# Nanobody design against a YqzH-like protein

The target is the YqzH-like protein from Halalkalibacter.

Target sequence: MEQKFLQKQIRAVAKSYTEMEMGLPLSEQEEEHLLARIQKKLADGETGEVREIVHDVIYTFFTGQEED

Starting nanobody, numbered sequentially along the chain: EVQLQASGGGFVQPGGSLRLSCAASGATSGTAAMGWFRQAPGKEREFVSAISSGVFGTHYYADSVKGRFTISRDNSKNTVYLQMNSLRAEDTATYYCAWLILPTPYSPELYWGQGTQVTVSS

Computed backbone of the complex, before any changes:
Amino acid sequence: MEQKFLQKQIRAVAKSYTEMEMGLPLSEQEEEHLLARIQKKLADGETGEVREIVHDVIYTFFTGQEED
Amino acid sequence: EVQLQASGGGFVQPGGSLRLSCAASGATSGTAAMGWFRQAPGKEREFVSAISSGVFGTHYYADSVKGRFTISRDNSKNTVYLQMNSLRAEDTATYYCAWLILPTPYSPELYWGQGTQVTVSS
Repeated sequence: MEQKFLQKQIRAVAKSYTEMEMGLPLSEQEEEHLLARIQKKLADGETGEVREIVHDVIYTFFTGQEED
Repeated sequence: EVQLQASGGGFVQPGGSLRLSCAASGATSGTAAMGWFRQAPGKEREFVSAISSGVFGTHYYADSVKGRFTISRDNSKNTVYLQMNSLRAEDTATYYCAWLILPTPYSPELYWGQGTQVTVSS
């Protein structure tokens, strides 16, 4: 459930960025990358709402601001 | 503010090639995607091709141009290119570049160029 829930959140948030504005759906490789980054943040004890974590990860991905 | 300058359009015979360029200036930090749309007279604007700015730099193409058009970018010049090969009469349109900017979280802004005319006719 957690993985399936996160995948739905990733798709919903990405839709508001690139897909809705330019019709650019995420690739499977992009979804896998984003899922892994979100799971790592949750495993590392990142606090806050899951939706906000998902949003921040996707924003930094598209703007080239990802940190490890 | 972002300003877009598109160029490279022209008149070409069927089967010919053209290369379009779109240079962006201004506040381009936060670019999430860059691409091309086109509009023929009496038709709605349609998607042609785009590149996302993410780590993978995914390339997107409309089915009607796959295999004939190639999108590329030069980040040092804030420029996106569209190489158009095997041109057909149906490709005749005004081509518009577009830049999707995320200047702040949750606040996408889509900028458009003036357009450059591509005419494919025998």

All structures and binding effects here are model predictions, and experiments might show something different.

1. Binder S53 and G54 in CDR2 graze target F61 and F62, while L100 in CDR3 packs against target T18, E21 and M22. Is S53→G/G54→P/L100→H favourable or unfavourable for binding?

Result: Unfavourable, by prediction, and no reliable pose emerges. Proline may constrain CDR2, or histidine may suit the site less well than leucine.

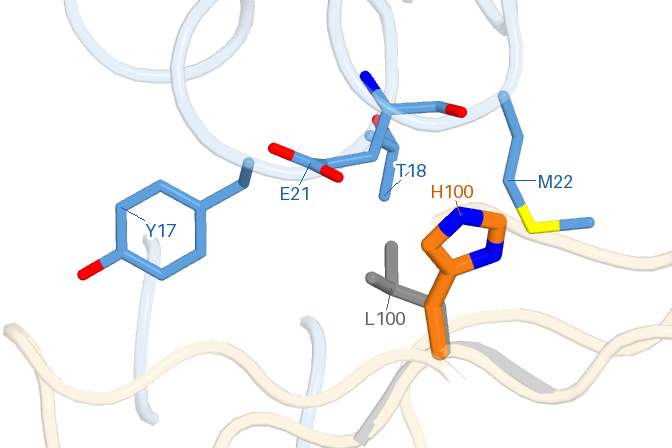
L100→H near target Y17, T18, E21 and M22, with the variant overlaid on the earlier pose (old side chain gray, new orange, target blue). These views use one predicted model apiece and draw its polar contacts as dashes; a bond that most other predictions lack is treated as absent in the text.

2. Binder G30 in CDR1 brushes target T63, and S53 lies lightly against target F61 and F62. What verdict would you give G30→N/S53→G?

Result: Favourable; predicted binding goes up, and this becomes the baseline. N30 hydrogen-bonds to target Q65, a plausible gain from adding an amide, while G53 stays peripheral. Binder framework residues F37, F47 and Y60 pick up target M20, M22 and L26, respectively, though binder L102 loses a backbone hydrogen bond to target Y59.

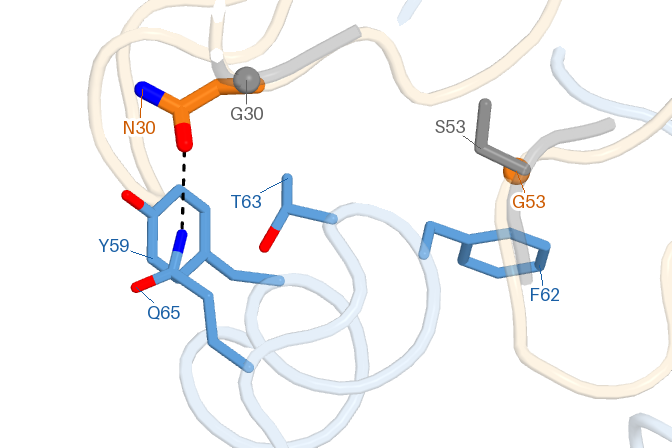
G30→N/S53→G with target Y59, F62, T63 and Q65.

3. Binder A33 hardly reaches target L24. In CDR3, L102 rests on target Y17, Y59 and T63, and L110 on target T18. Which binds more strongly, A33→I/L102→G/L110→I or the baseline?

Result: The baseline is predicted to be far stronger, and the candidate cannot be placed with confidence. Glycine removes a side chain that meets two tyrosines, a likely cost, although the other swaps may contribute.

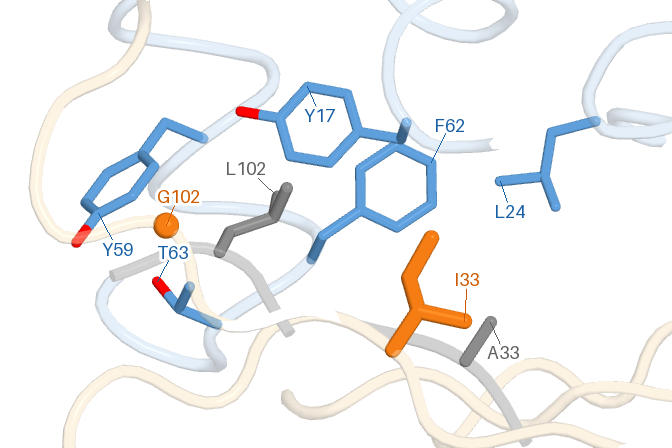
L102→G/A33→I with target Y17, L24, Y59, F62 and T63.

4. Binder N30 hydrogen-bonds to target Q65, A32 skims target F62, and Y106 in CDR3 leans on target H55. True or false: N30→Q/A32→F/Y106→H would favour binding.

Result: False; predicted binding falls sharply, with no dependable pose. The longer amide may miss its partner, or phenylalanine may crowd a space that suits alanine.

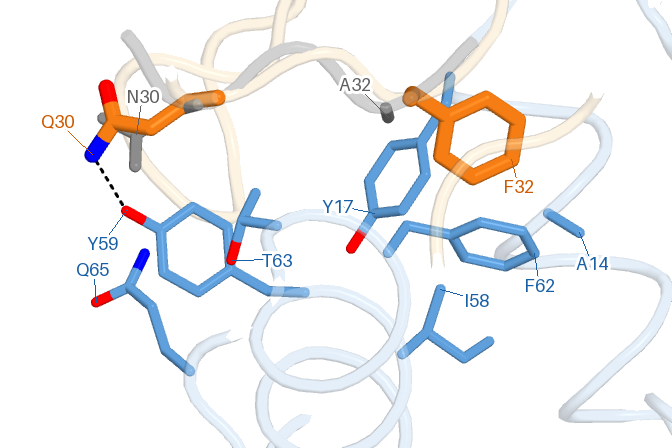
N30→Q/A32→F near target Y17, Y59, F62, T63 and Q65.

5. Binder A33 grazes target L24, and L102 sits against target Y17, Y59 and T63. Binder P105 packs against target H55 and Y59, its backbone hydrogen-bonding to H55. What would you expect from A33→F/L102→P/P105→R?

Result: Expect much weaker binding. The pose is uncertain. Removing one proline and adding another could reshape CDR3, and the bulk at position 33 may not fit.

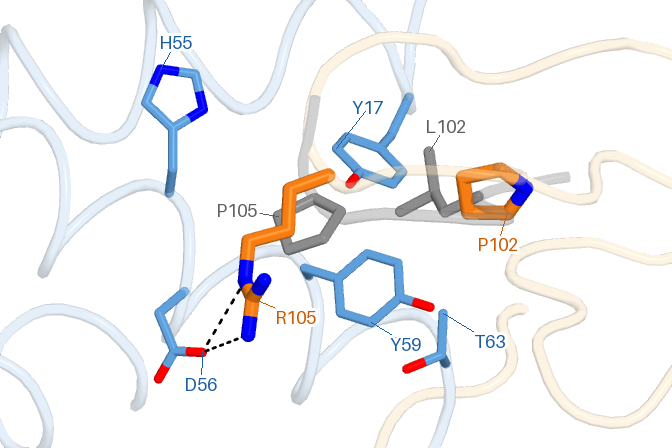
P105→R/L102→P with target Y17, H55, D56, Y59 and T63.

6. Binder G53 brushes target F61 and F62, L100 now meets target Y17 and L24, and P108 also rests on that tyrosine. Could G53→S/L100→G/P108→S give a tighter hold?

Result: No, the predicted hold is far looser, and no convincing pose is found. Losing the leucine side chain and the proline ring probably strips nonpolar cover from target Y17.

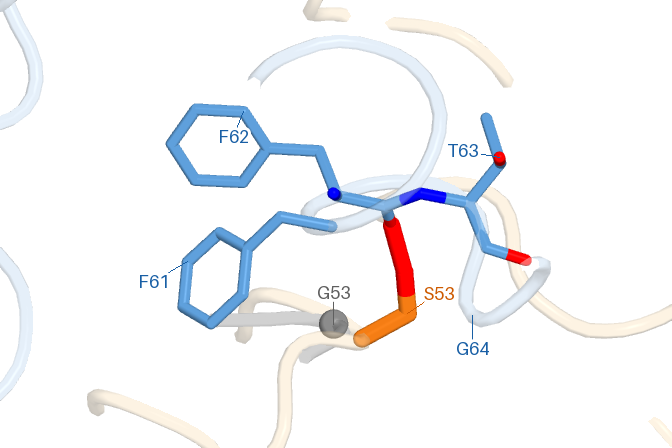
G53→S beside target F61, F62, T63 and G64.

7. Binder T31 makes slight contact with target F62 and T63, as V55 does with target F61, while P108 packs against target Y17. Is T31→V/V55→I/P108→A favourable or unfavourable?

Result: Favourable in the prediction, and all three swaps enter the baseline. I55 reaches target F61, A108 still meets target Y17, and V31 stays marginal. The backbone of binder P105 gains a hydrogen bond to target Y17, while binder L100 trades that tyrosine for target T18. Alanine may let CDR3 settle differently, but no swap can be credited alone.

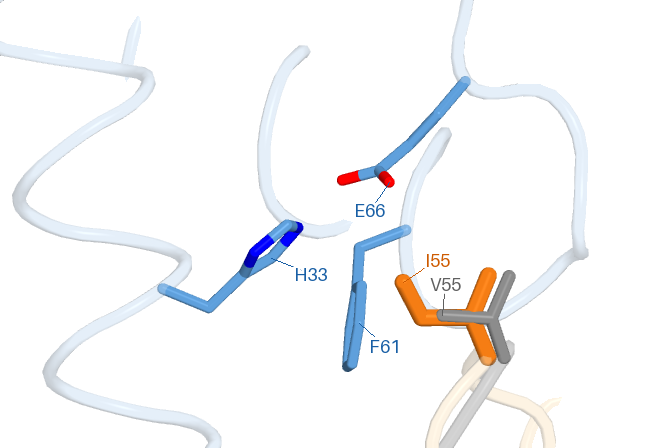
V55→I with target H33, F61 and E66.

8. Binder P105 lies against target H55 and Y59, with backbone hydrogen bonds to target Y17 and H55. Binder A108 touches target Y17. What is your verdict on P105→V/A108→V?

Result: Unfavourable; predicted binding drops steeply. V105 keeps the packing but loses the bond to target H55. V108 adds target M20, yet binder F37, F47 and Y60 let go of target M20, M22 and L26. The branched side chains may shift CDR3 at the framework's expense.

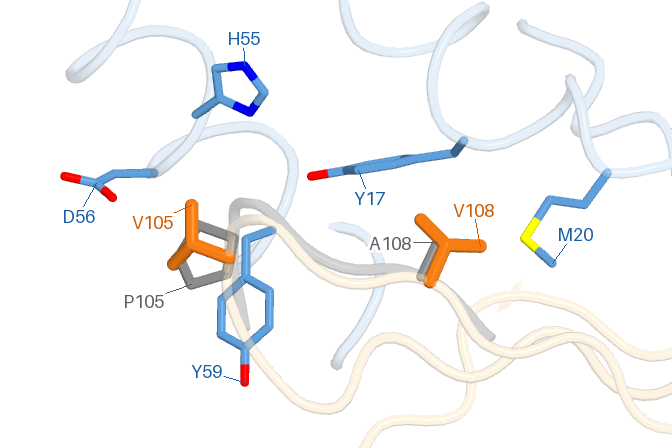
P105→V/A108→V with target Y17, M20, H55, D56 and Y59.

9. Binder A108 sits on target Y17, and L110 on target M20. How does A108→P/L110→Q rank against the baseline?

Result: The baseline binds far more strongly in the model. P108 keeps the tyrosine contact, and binder P103 gains a backbone hydrogen bond to target Y59, but Q110 meets target T18 instead of M20. A polar amide is probably a poor substitute for leucine beside methionine.

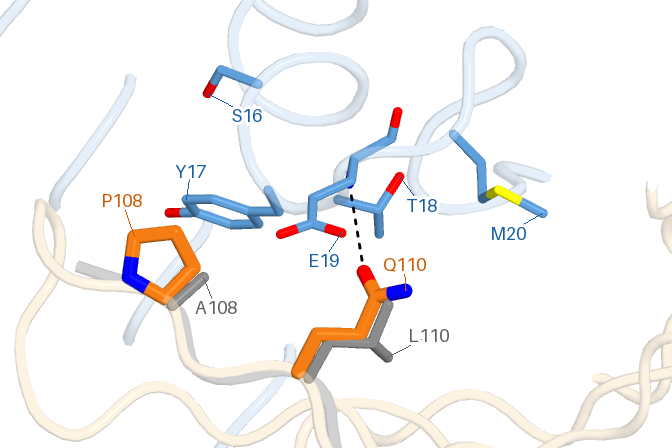
A108→P/L110→Q with target S16, Y17, T18, E19 and M20.

10. Binder L100 contacts target T18 and L24, and T104 skims target Y59. Binder P105 packs against target H55 and Y59 and bonds through its backbone to Y17 and H55. True or false: L100→V/T104→M/P105→F would favour binding.

Result: False; binding is predicted to suffer greatly, with no trustworthy pose. Valine may be too short, and phenylalanine lacks proline's backbone constraint.

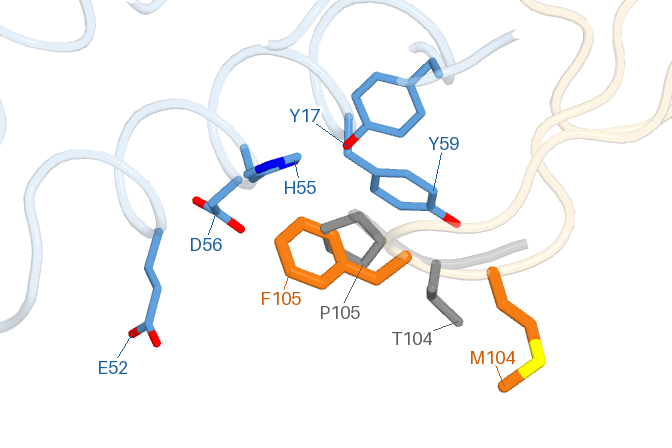
P105→F/T104→M with target Y17, E52, H55, D56 and Y59.

11. Binder G53 grazes target F61 and F62, T104 grazes target Y59, and L110 packs against target M20. What would you expect from G53→S/T104→D/L110→I?

Result: Expect weaker binding. All three positions keep the same contacts, which leaves the decline unexplained.

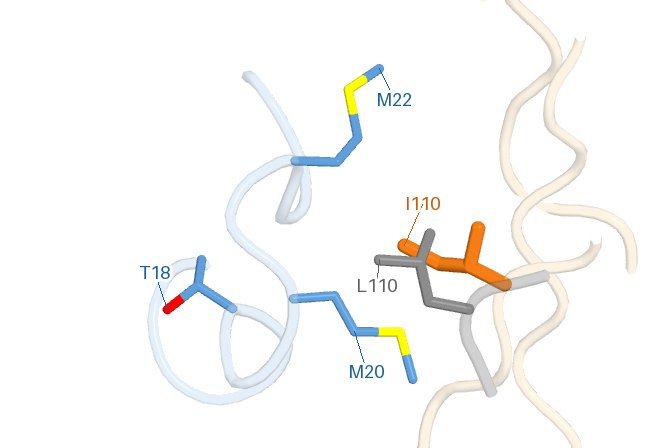
L110→I with target T18, M20 and M22.

12. Binder I55 rests on target F61, and Y106 lies against target E52 and H55. Could I55→V/Y106→R tighten the hold?

Result: Yes, a tighter hold is predicted, and this becomes the baseline. R106 keeps both partners, and its positive charge may suit the acidic E52, though no salt bridge is seen. V55 eases off target F61, while target F62 gains packing from binder S52 and a backbone-to-backbone hydrogen bond with binder G54.

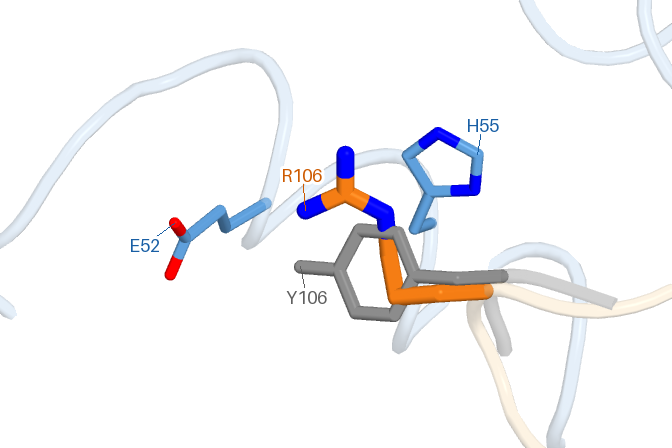
Y106→R with target E52 and H55.

13. Binder G53 only brushes target F62, and R106 packs against target E52 and H55. Is G53→S/R106→Y favourable or unfavourable?

Result: Strongly unfavourable, by prediction. Y106 retains only target H55. S53 stays peripheral, but binder S52 and G54 lose their packing and hydrogen bond with target F62. Glycine's flexibility, arginine's charge or both may support the baseline arrangement.

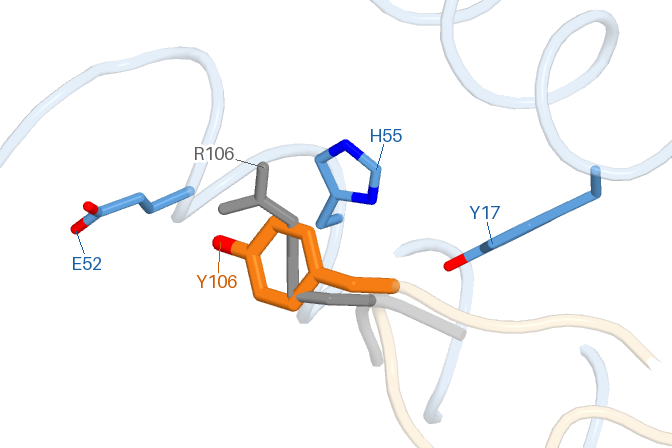
R106→Y with target Y17, E52 and H55.

14. Binder S52 hydrogen-bonds to target E30 and touches F62. Binder G53 skims that phenylalanine, and R106 meets target E52 and H55. What verdict would you give S52→R/G53→S/R106→Y?

Result: Unfavourable; predicted binding goes far down. R52 forms a salt bridge with target E30 and hydrogen bonds to the backbone of target L24 and P25. However, the pose shifts, Y106 scarcely reaches target H55, and binder F37 and F47 lose target M20 and M22, respectively. The other two swaps already fared badly together, so R52 may not be to blame, but it brings no rescue.

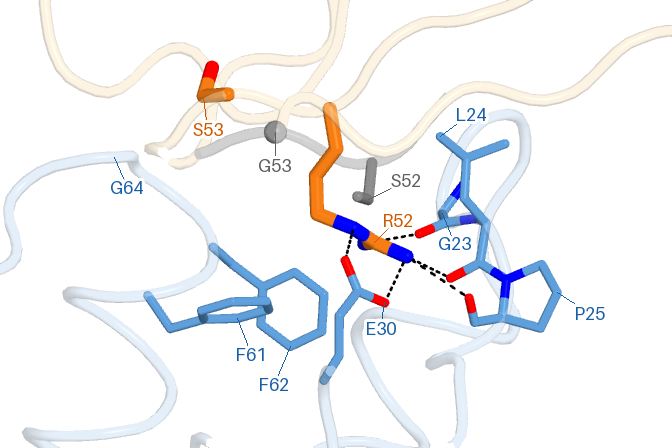
S52→R/G53→S near target L24, P25, E30, F61 and F62.

15. Binder P105 packs against target H55 and Y59, with backbone bonds to Y17 and H55, while L110 covers target T18 and M20. Which binds more strongly, P105→R/L110→D or the baseline?

Result: The baseline, by a wide predicted margin. R105 gains a salt bridge with target D56 but gives up H55. D110 hydrogen-bonds to target T18 and the backbone of E19, yet leaves M20 and sits close to E19's like charge. Repulsion and lost packing probably outweigh the new bonds.

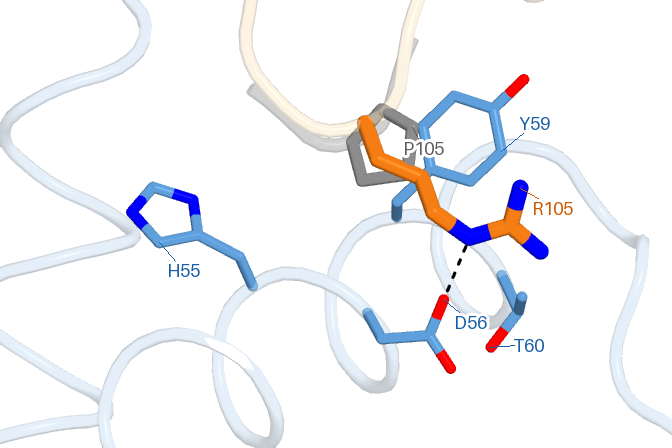
P105→R with target H55, D56, Y59 and T60.

16. Binder F56 in CDR2 nestles among target Q29, E30, H33 and F61. Binder G53 and T104 lightly touch target F62 and Y59, respectively. True or false: G53→V/F56→G/T104→I would favour binding.

Result: False; predicted binding is much weaker. G56 makes no lasting contact, and V53 and I104 remain marginal. Binder G54 and P105 also lose their hydrogen bonds to target F62 and H55. Removing the aromatic ring is the likeliest cause.

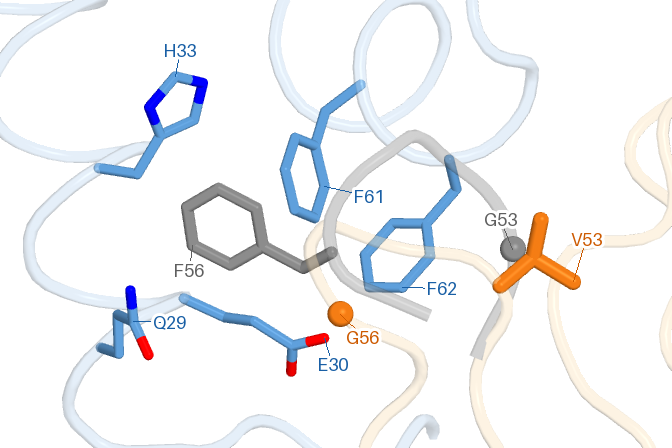
F56→G/G53→V with target Q29, E30, H33, F61 and F62.

17. Binder G53 grazes target F62, G54 bonds to that residue backbone to backbone, and R106 rests on target E52 and H55. What would you expect from G53→L/G54→M/R106→Y?

Result: Expect far weaker binding. No reliable pose appears. Two large side chains may disrupt the glycine-rich turn, and losing arginine could add to the cost.

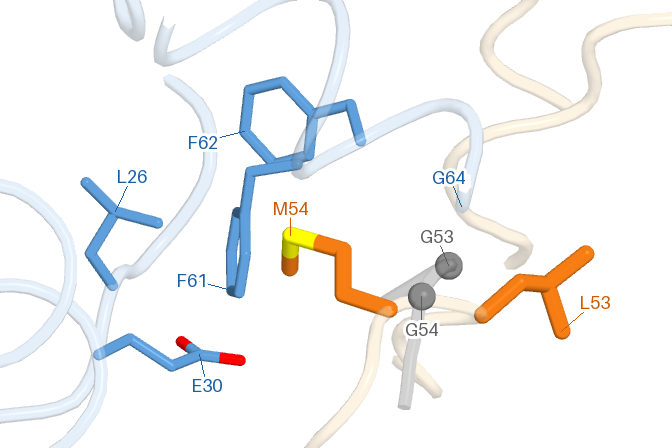
G53→L/G54→M with target L26, E30, F61, F62 and G64.

18. Binder G54 hydrogen-bonds to the backbone of target F62, F56 packs among target Q29, E30, H33 and F61, and L102 meets target Y17 and Y59. Could G54→L/F56→L/L102→I give a tighter hold?

Result: No, the modelled hold is much looser and the pose unresolved. All three new residues are hydrophobic, which suggests that shape and backbone freedom matter here too.

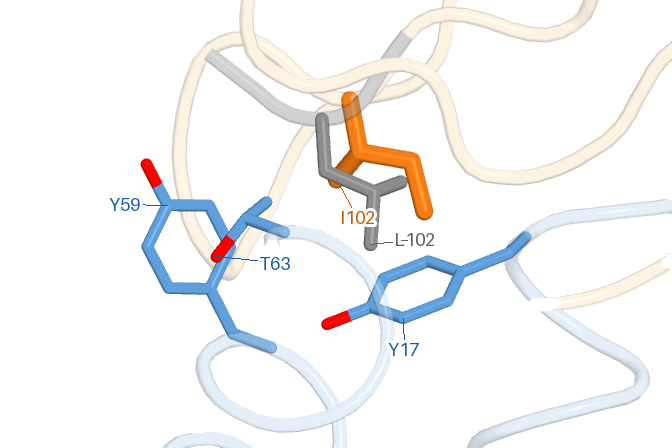
L102→I with target Y17, Y59 and T63.

The best design is candidate 12, predicted to bind far better than the start, with a confidently modelled interface. It carries G30→N/T31→V/S53→G/Y106→R/P108→A, and position 55 is back to valine.

Final sequence: EVQLQASGGGFVQPGGSLRLSCAASGATSNVAAMGWFRQAPGKEREFVSAISGGVFGTHYYADSVKGRFTISRDNSKNTVYLQMNSLRAEDTATYYCAWLILPTPRSAELYWGQGTQVTVSS

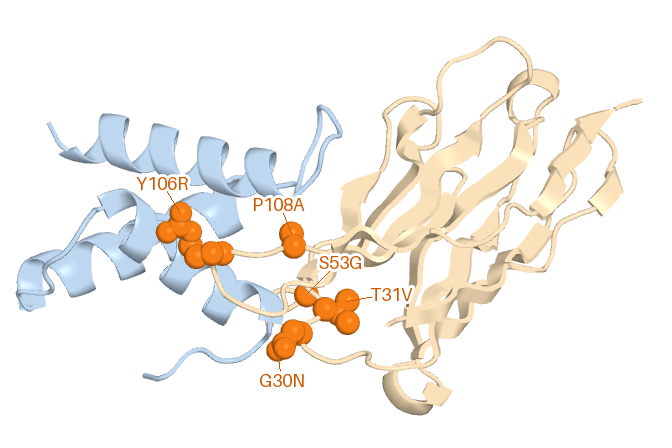
The final complex, with the target pale blue, the binder pale orange and side chains that differ from the start as orange spheres.

Because the swaps came in groups, individual preferences remain inferences. In CDR3, the predictions favour leucine at binder 100, 102 and 110, together covering target Y17, T18, M20, L24 and Y59. They favour proline at 105 against target H55 and Y59, arginine at 106 beside target E52, and a small alanine at 108 against target Y17.

In CDR2, they favour an aromatic F56 by target H33 and F61, glycines at 53 and 54 near target F62, and the hydroxyls of S52 and T58 for target E30. Binder N30 offers an amide to target Q65. The framework matters too: F37, F47 and W112 cover target M20 and M22 between them, while Y60 meets target P25, L26, S27 and E30.

The predictions argue against bulk at binder 32, 33, 53 and 54, polar or acidic residues at 110, and trading established packing for a new salt bridge.